The target is the bacterial ribosome maturation factor RimM.

Target sequence: MMNKDFYYLGKITKLFSFKGELVFFFDVDDVSEYYDIENVFIDIQSDIIPFFIERINFKNNNATVKLQDIDSESDAKRLVNSKLYMPISSLPKLEGNKFYYHEVIGFEVFDTNEGRVGIIESINDQAAQALFEIKDGYTEILLPIVDDFIKEIDRENKKVMVTFPEGLLDIYKEKEED

Starting binder sequence: MKLYKKLMKAIERAKESEDPIKYMEVILPIVEVMYERAKKRVKESGGGDEELKEEERFLKEAIKLIKKFLRKMEEKQ

Predicted starting complex, target first:
Amino acid sequence: MMNKDFYYLGKITKLFSFKGELVFFFDVDDVSEYYDIENVFIDIQSDIIPFFIERINFKNNNATVKLQDIDSESDAKRLVNSKLYMPISSLPKLEGNKFYYHEVIGFEVFDTNEGRVGIIESINDQAAQALFEIKDGYTEILLPIVDDFIKEIDRENKKVMVTFPEGLLDIYKEKEED
Amino acid sequence: MKLYKKLMKAIERAKESEDPIKYMEVILPIVEVMYERAKKRVKESGGGDEELKEEERFLKEAIKLIKKFLRKMEEKQ
Repeated sequence: MMNKDFYYLGKITKLFSFKGELVFFFDVDDVSEYYDIENVFIDIQSDIIPFFIERINFKNNNATVKLQDIDSESDAKRLVNSKLYMPISSLPKLEGNKFYYHEVIGFEVFDTNEGRVGIIESINDQAAQALFEIKDGYTEILLPIVDDFIKEIDRENKKVMVTFPEGLLDIYKEKEED
Repeated sequence: MKLYKKLMKAIERAKESEDPIKYMEVILPIVEVMYERAKKRVKESGGGDEELKEEERFLKEAIKLIKKFLRKMEEKQ
């Protein structure tokens, strides 16, 4: 498991040349954010070690990479299947309604119709569909992370404006009249 | 009424809503998370708490109902 100061970027999938070039797979949504990447961290025997990139040429989410000081097939072979990481601080800055999951932990959630819902405590990404786990006191409210529901992300004020699907929020917010 | 029972009633009503497919697709992952959590509670209790086992069974049935509904709607095209 990666250190909390690093995020998983992808992995080294195969050799490309006898001169030590490698094929990297970038496990990211928008590879264009990495076109100018100058270094990468490689997991070698449970150590995350920095390597400088001399050349990189992308074809979609794959790239042919020449690493500094990796000049032969034998040097490169020992890196195949290694996992690639980058520091959390180096994440490309996202704008609009695109966001990193860790970025919105602690943000207040507001519904366009019902007002304040709660605070994003965590994100459940173990299932195929990621969910916001929103806390309002002792109540836990789950909302699928779907573009249609997310109306605005206010990073400066740490707020997320959403529109819950009809009837879903009401299930969590019991409406009993005494 | 417990949350899982409210979800079951909402699922049955949603079949007659204006966009039942979308509602079911939104609800399915929520119920799946609730089911996984219910399974853990049953395991941690050693299987002696009938209310926890009832919740697990209801959530499992809810998942089956949602998936059956979605499959039936795909066949109608």

All structures and binding effects here are computed, not measured, and may be mistaken.

## Round 1: positions 27 and 29

The starting binder, our first reference, has isoleucine 27 changed to glutamine and proline 29 to serine. Ile27 grazes the target's Leu168, and Pro29 rests on its Gln129 and Leu131.

Predicted binding is much weaker, so both mutations are dropped. No reliable pose emerges, although losing nonpolar surface is a plausible cause.

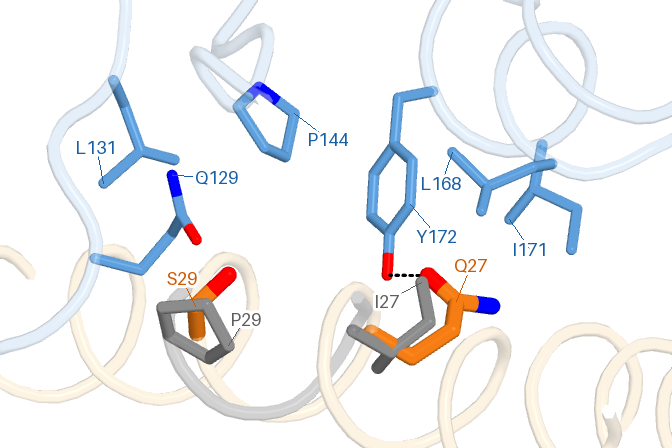
Proline 29 to serine and isoleucine 27 to glutamine near the target's Leu131 and Leu168, with old side chains gray, new ones orange and target residues blue. Throughout, dashed lines are the polar contacts of just the one model drawn; the text goes by what most predictions agree on, which may be fewer bonds.

## Round 2: positions 5 and 30

Lysine 5, which has no lasting target contact, goes to arginine. Isoleucine 30, lying against the target's Leu142, Pro144 and Leu168, goes to valine.

Predicted affinity is essentially unchanged, and the reference stays. Arg5 only brushes the target's Glu177, while Val30 keeps the same partners, suggesting that a smaller branched side chain suffices.

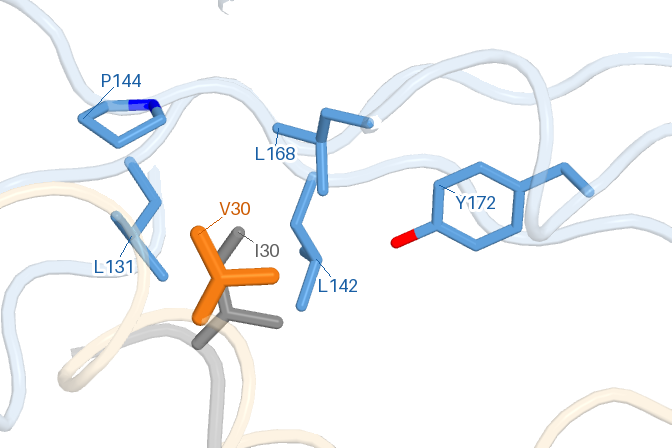
Isoleucine 30 to valine beside the target's Leu142, Pro144 and Leu168.

## Round 3: positions 6 and 26

Lysine 6 becomes arginine and valine 26 becomes isoleucine. Lys6 leans on the target's Ile171, and Val26 on its Pro144, Phe149 and Pro165.

The variant is predicted to bind more tightly and becomes the reference. Arg6 hydrogen-bonds to the backbone of the target's Ile171, and Ile26 brings an extra carbon to the same hydrophobic patch. Either could explain the gain.

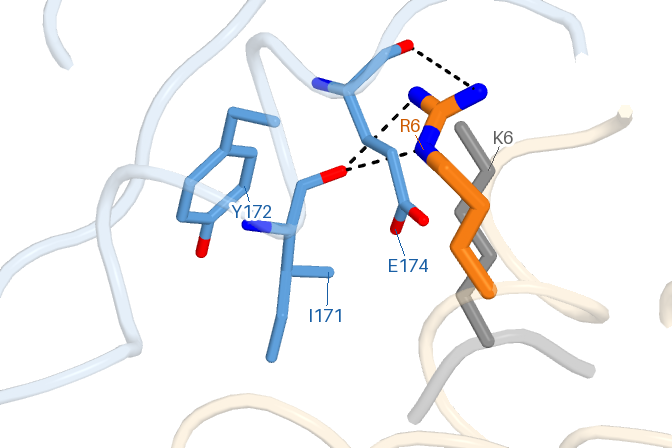
Lysine 6 to arginine near the target's Ile171 and Tyr172.

## Round 4: positions 26 and 30

Isoleucine 26 changes to leucine and isoleucine 30 to tyrosine. Together these isoleucines cover the target's Leu142, Pro144, Phe149, Pro165 and Leu168.

The pair is predicted to diminish binding sharply and is discarded. The complex cannot be modelled with confidence. Tyrosine may be too bulky, though leucine's different branching could also matter.

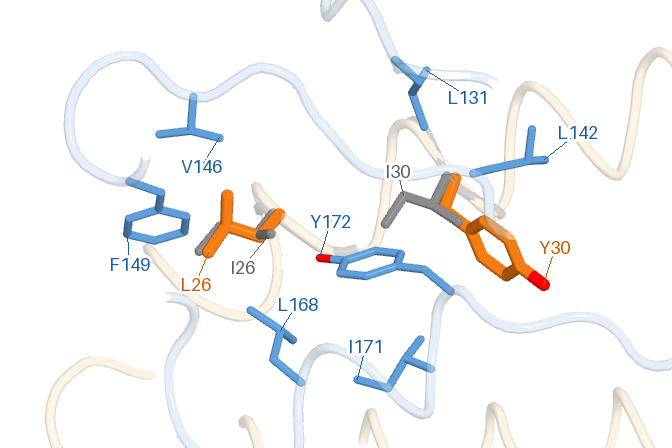
Isoleucine 30 to tyrosine and isoleucine 26 to leucine near the target's Leu142, Phe149 and Leu168.

## Round 5: position 23

Tyrosine 23, in light contact with the target's Glu166, Gly167 and Ile171, becomes isoleucine.

Predicted affinity is lower, and tyrosine stays. Ile23 meets the target's Pro165, but the binder's Leu3 and Leu7 lose its Ile171. New salt bridges elsewhere apparently do not compensate, so the tyrosine may help seat the first helix.

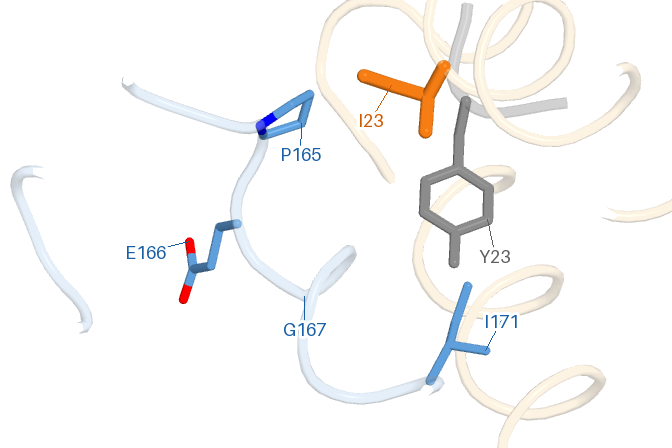
Tyrosine 23 to isoleucine beside the target's Pro165, Glu166 and Gly167.

## Round 6: position 37

Arginine 37, salt-bridged to the target's Glu133 and Glu140, is mutated to lysine.

This is predicted to boost binding, and Lys37 joins the reference. It keeps both bridges and also lies against Glu140, so lysine may fit this acidic site better. Elsewhere, the binder's Tyr23 gains a hydrogen bond to the backbone of the target's Glu166.

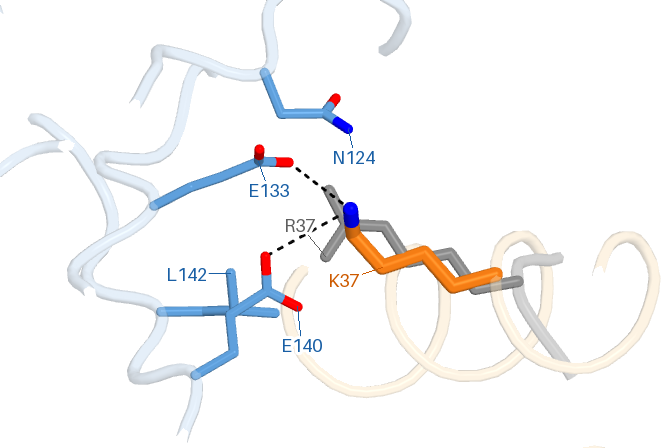
Arginine 37 to lysine near the target's Glu133 and Glu140.

## Round 7: positions 6 and 26

Arginine 6 goes to valine and isoleucine 26 to threonine. Arg6 bonds to the target's backbone at Ile171 and Lys173, while Ile26 touches its Pro144, Phe149 and Pro165.

The design is predicted to bind more weakly and is set aside. Val6 still touches Ile171, but its side chain cannot hydrogen-bond. Thr26 loses Pro165 and puts a hydroxyl on a nonpolar patch. Both may contribute.

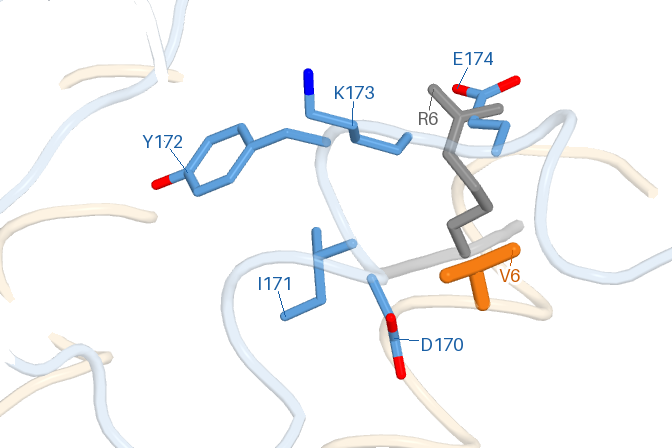
Arginine 6 to valine near the target's Ile171 and Lys173.

## Round 8: positions 6 and 30

Arginine 6, with those same backbone bonds, changes to phenylalanine. Isoleucine 30, among the target's Leu142, Pro144 and Leu168, changes to glutamate.

Predicted affinity is far lower, and neither mutation is kept. The binder's placement is uncertain. Burying a charge among hydrophobic residues is probably costly, but Phe6 may share the blame.

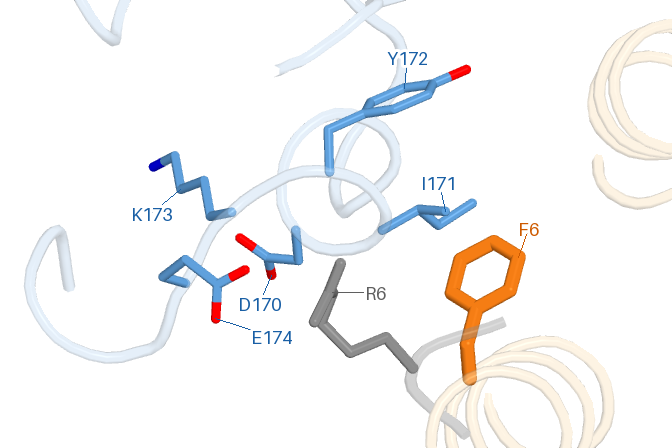
Arginine 6 to phenylalanine near the target's Ile171 and Lys173, with the variant overlaid on the earlier design's pose.

## Round 9: positions 6, 10 and 34

Arginine 6 becomes glutamate, alanine 10 phenylalanine, and methionine 34 lysine. Arg6 holds the target's Ile171 and Lys173, Ala10 touches its Ile171, and Met34 its Tyr172.

Predicted binding is about the same, so the reference stands. Glu6 lacks the backbone bonds, but Phe10 spreads across the target's Gly167, Leu168 and Ile171, and Lys34 pairs with its Glu140. Gains and losses may cancel.

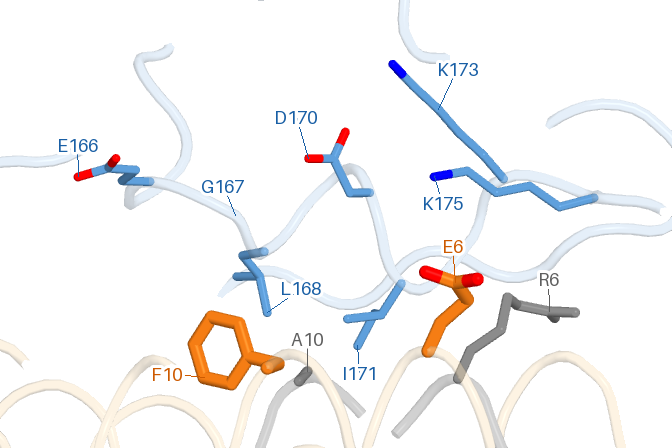
Arginine 6 to glutamate and alanine 10 to phenylalanine near the target's Gly167, Leu168 and Ile171.

## Round 10: positions 3, 10 and 29

Leucine 3 goes to phenylalanine, alanine 10 to leucine, and proline 29 to isoleucine. Leu3 and Ala10 touch the target's Ile171, and Pro29 its Gln129.

Predicted binding is stronger, and all three carry forward. Phe3 stays on Ile171, Leu10 adds the target's Gly167 and Leu168, and Ile29 adds its Leu131 and Pro144. Broader hydrophobic coverage is the likely reason, though no single mutation can be credited.

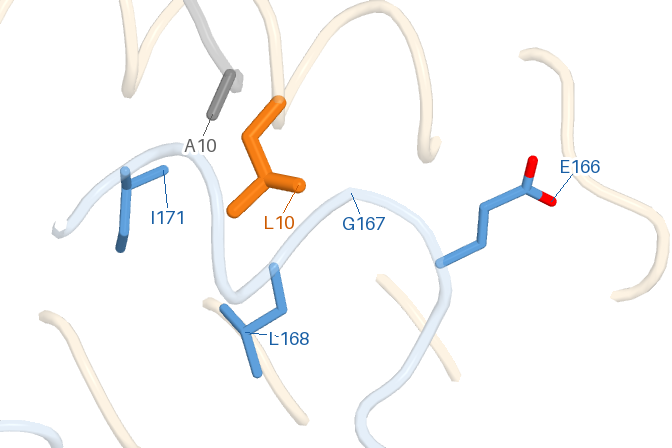
Alanine 10 to leucine against the target's Gly167, Leu168 and Ile171.

## Round 11: positions 6 and 23

Arginine 6 changes to tyrosine and tyrosine 23 to phenylalanine. The old residues hydrogen-bond to the target's backbone, at Ile171 and Glu166 respectively.

The variant is predicted to bind much more weakly and is dropped. Tyr6 rests on the target's Asp170 and Ile171, and Phe23 on its Pro165, but both bonds vanish. Packing alone seems a poor substitute.

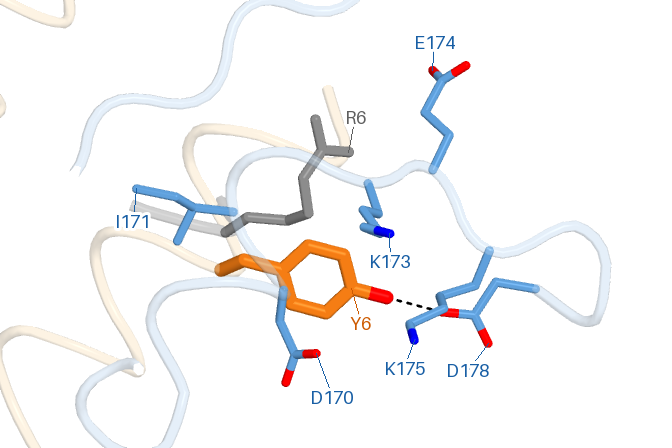
Arginine 6 to tyrosine near the target's Asp170 and Ile171.

## Round 12: positions 3, 13 and 23

Phenylalanine 3 becomes valine, arginine 13 asparagine, and tyrosine 23 valine. Phe3 touches the target's Ile171, Arg13 salt-bridges to its Glu166, and Tyr23 contacts its Pro165 and Glu166.

Predicted binding is far weaker, leaving the reference in place. Val3 scarcely reaches Ile171, Asn13 and Val23 make no stable target contact, and the binder's Arg6 loses its backbone bond. The shorter side chains probably leave this region poorly held.

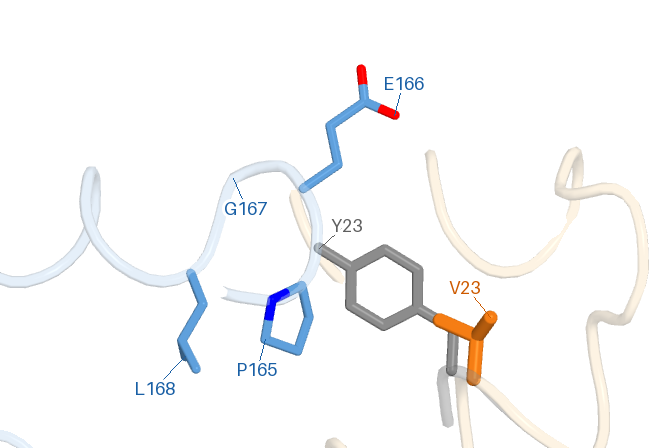
Tyrosine 23 to valine near the target's Pro165 and Glu166.

## Round 13: positions 13 and 33

Arginine 13 goes to isoleucine and valine 33 to threonine. Arg13 pairs with the target's Glu166 and touches its Gly167, while Val33 sits on its Leu131 and Leu142.

Predicted affinity is higher, making this the reference. Ile13 and the binder's Tyr23 now pack against Glu166, and Thr33 retains only Leu142. The contacts do not clearly explain the gain, but the salt bridge appears dispensable.

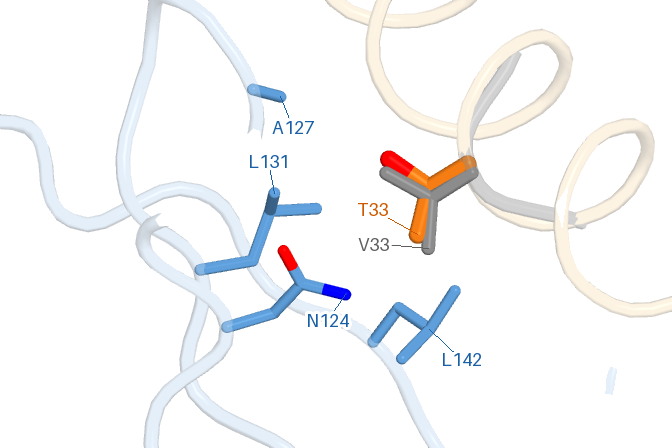
Valine 33 to threonine near the target's Leu131 and Leu142.

## Round 14: positions 3, 29 and 30

Phenylalanine 3 changes to isoleucine, isoleucine 29 to leucine, and isoleucine 30 to tyrosine. Phe3 now only skims the target's Ile171, Ile29 touches its Gln129 and Leu131, and Ile30 its Leu142, Pro144 and Leu168.

The set is predicted to diminish binding greatly and is not kept. No trustworthy pose results. Tyr30, shared with round 4, is the main suspect, although it is not isolated.

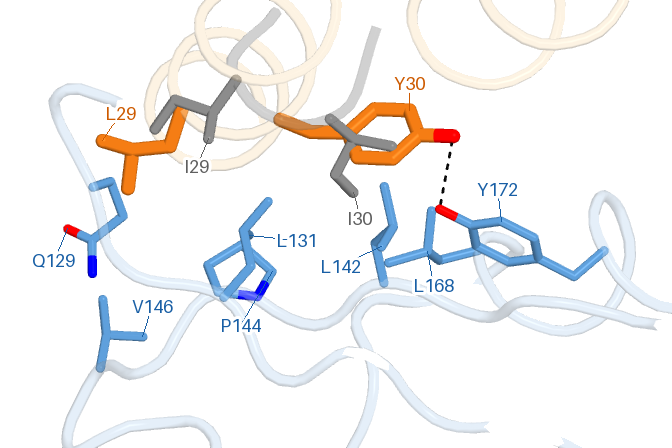
Isoleucine 30 to tyrosine and isoleucine 29 to leucine near the target's Leu131, Leu142 and Pro144.

## Round 15: position 30

Isoleucine 30, nestled against the target's Leu142, Pro144 and Leu168, becomes methionine.

Predicted affinity is much lower, and isoleucine stays. Met30 loses Leu142, and the binder's Tyr23 loses a hydrogen bond to the backbone of Leu168. Since methionine is also hydrophobic, shape seems decisive: a long, unbranched chain fills this site poorly.

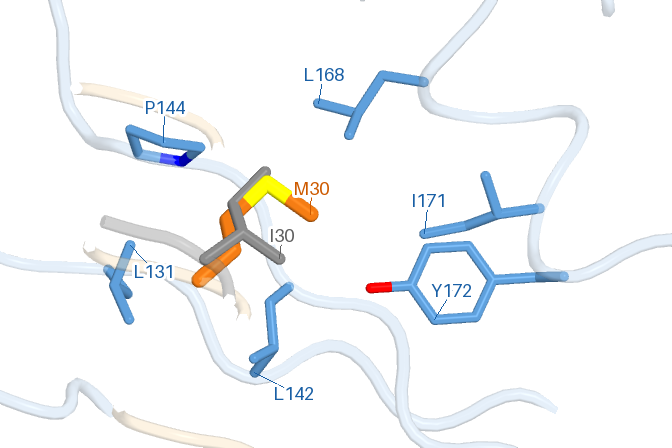
Isoleucine 30 to methionine among the target's Leu142, Pro144 and Leu168.

## Round 16: positions 22 and 30

Lysine 22, salt-bridged to the target's Asp148, goes to phenylalanine. Isoleucine 30, on its Leu142, Pro144 and Leu168, goes to valine.

Predicted binding is comparable, and the reference holds. Phe22 trades the bridge for contact with the target's Phe149, perhaps an even exchange. Val30 loses Leu168 but again seems tolerated, probably because it shares isoleucine's branching next to the backbone.

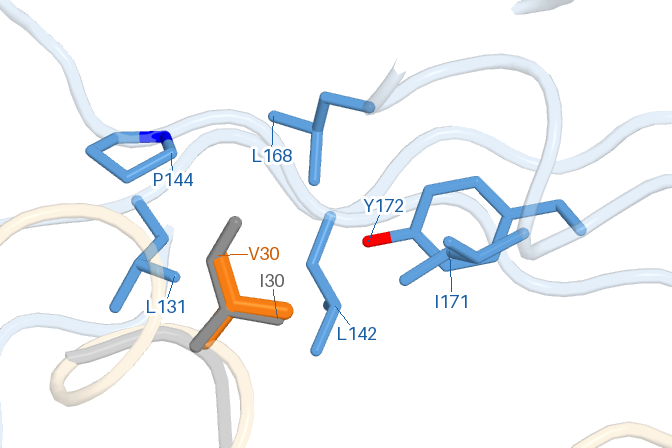
Isoleucine 30 to valine near the target's Leu142, Pro144 and Leu168.

## What the target wants

The best design comes from round 13. It has a confidently modelled interface and is predicted to bind far more tightly than the starting binder.

Final binder sequence: MKFYKRLMKLIEIAKESEDPIKYMEIILIIVETMYEKAKKRVKESGGGDEELKEEERFLKEAIKLIKKFLRKMEEKQ

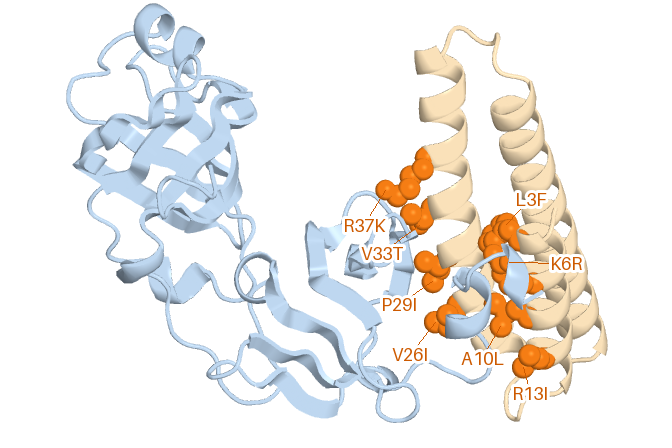
The final complex, with the target pale blue, the binder pale orange and side chains that differ from the start as orange spheres.

The predictions favor a hydrophobic center on the binder's second helix. Ile30 fits the target's Leu142, Pro144 and Leu168, flanked by Ile26 on its Pro144 and Phe149 and Ile29 on its Gln129 and Leu131. From the first helix, Leu10 covers the target's Gly167, Leu168 and Ile171. Of these, only position 30 is mutated alone.

Around this center, the predictions favor side chains that can bond to the target's backbone: Tyr23 at Glu166 and Leu168, and Arg6 at Ile171 and Lys173, although the arginine's loss can apparently be offset. Lysine is preferred over arginine at binder position 37, facing the target's Glu133 and Glu140, while the salt bridges from positions 13 and 22 look replaceable.

The predictions argue against removing Tyr23 or placing methionine at position 30. With less certainty, they also disfavor tyrosine or glutamate at 30, aromatic residues at 6, and small polar residues at 26 and 29.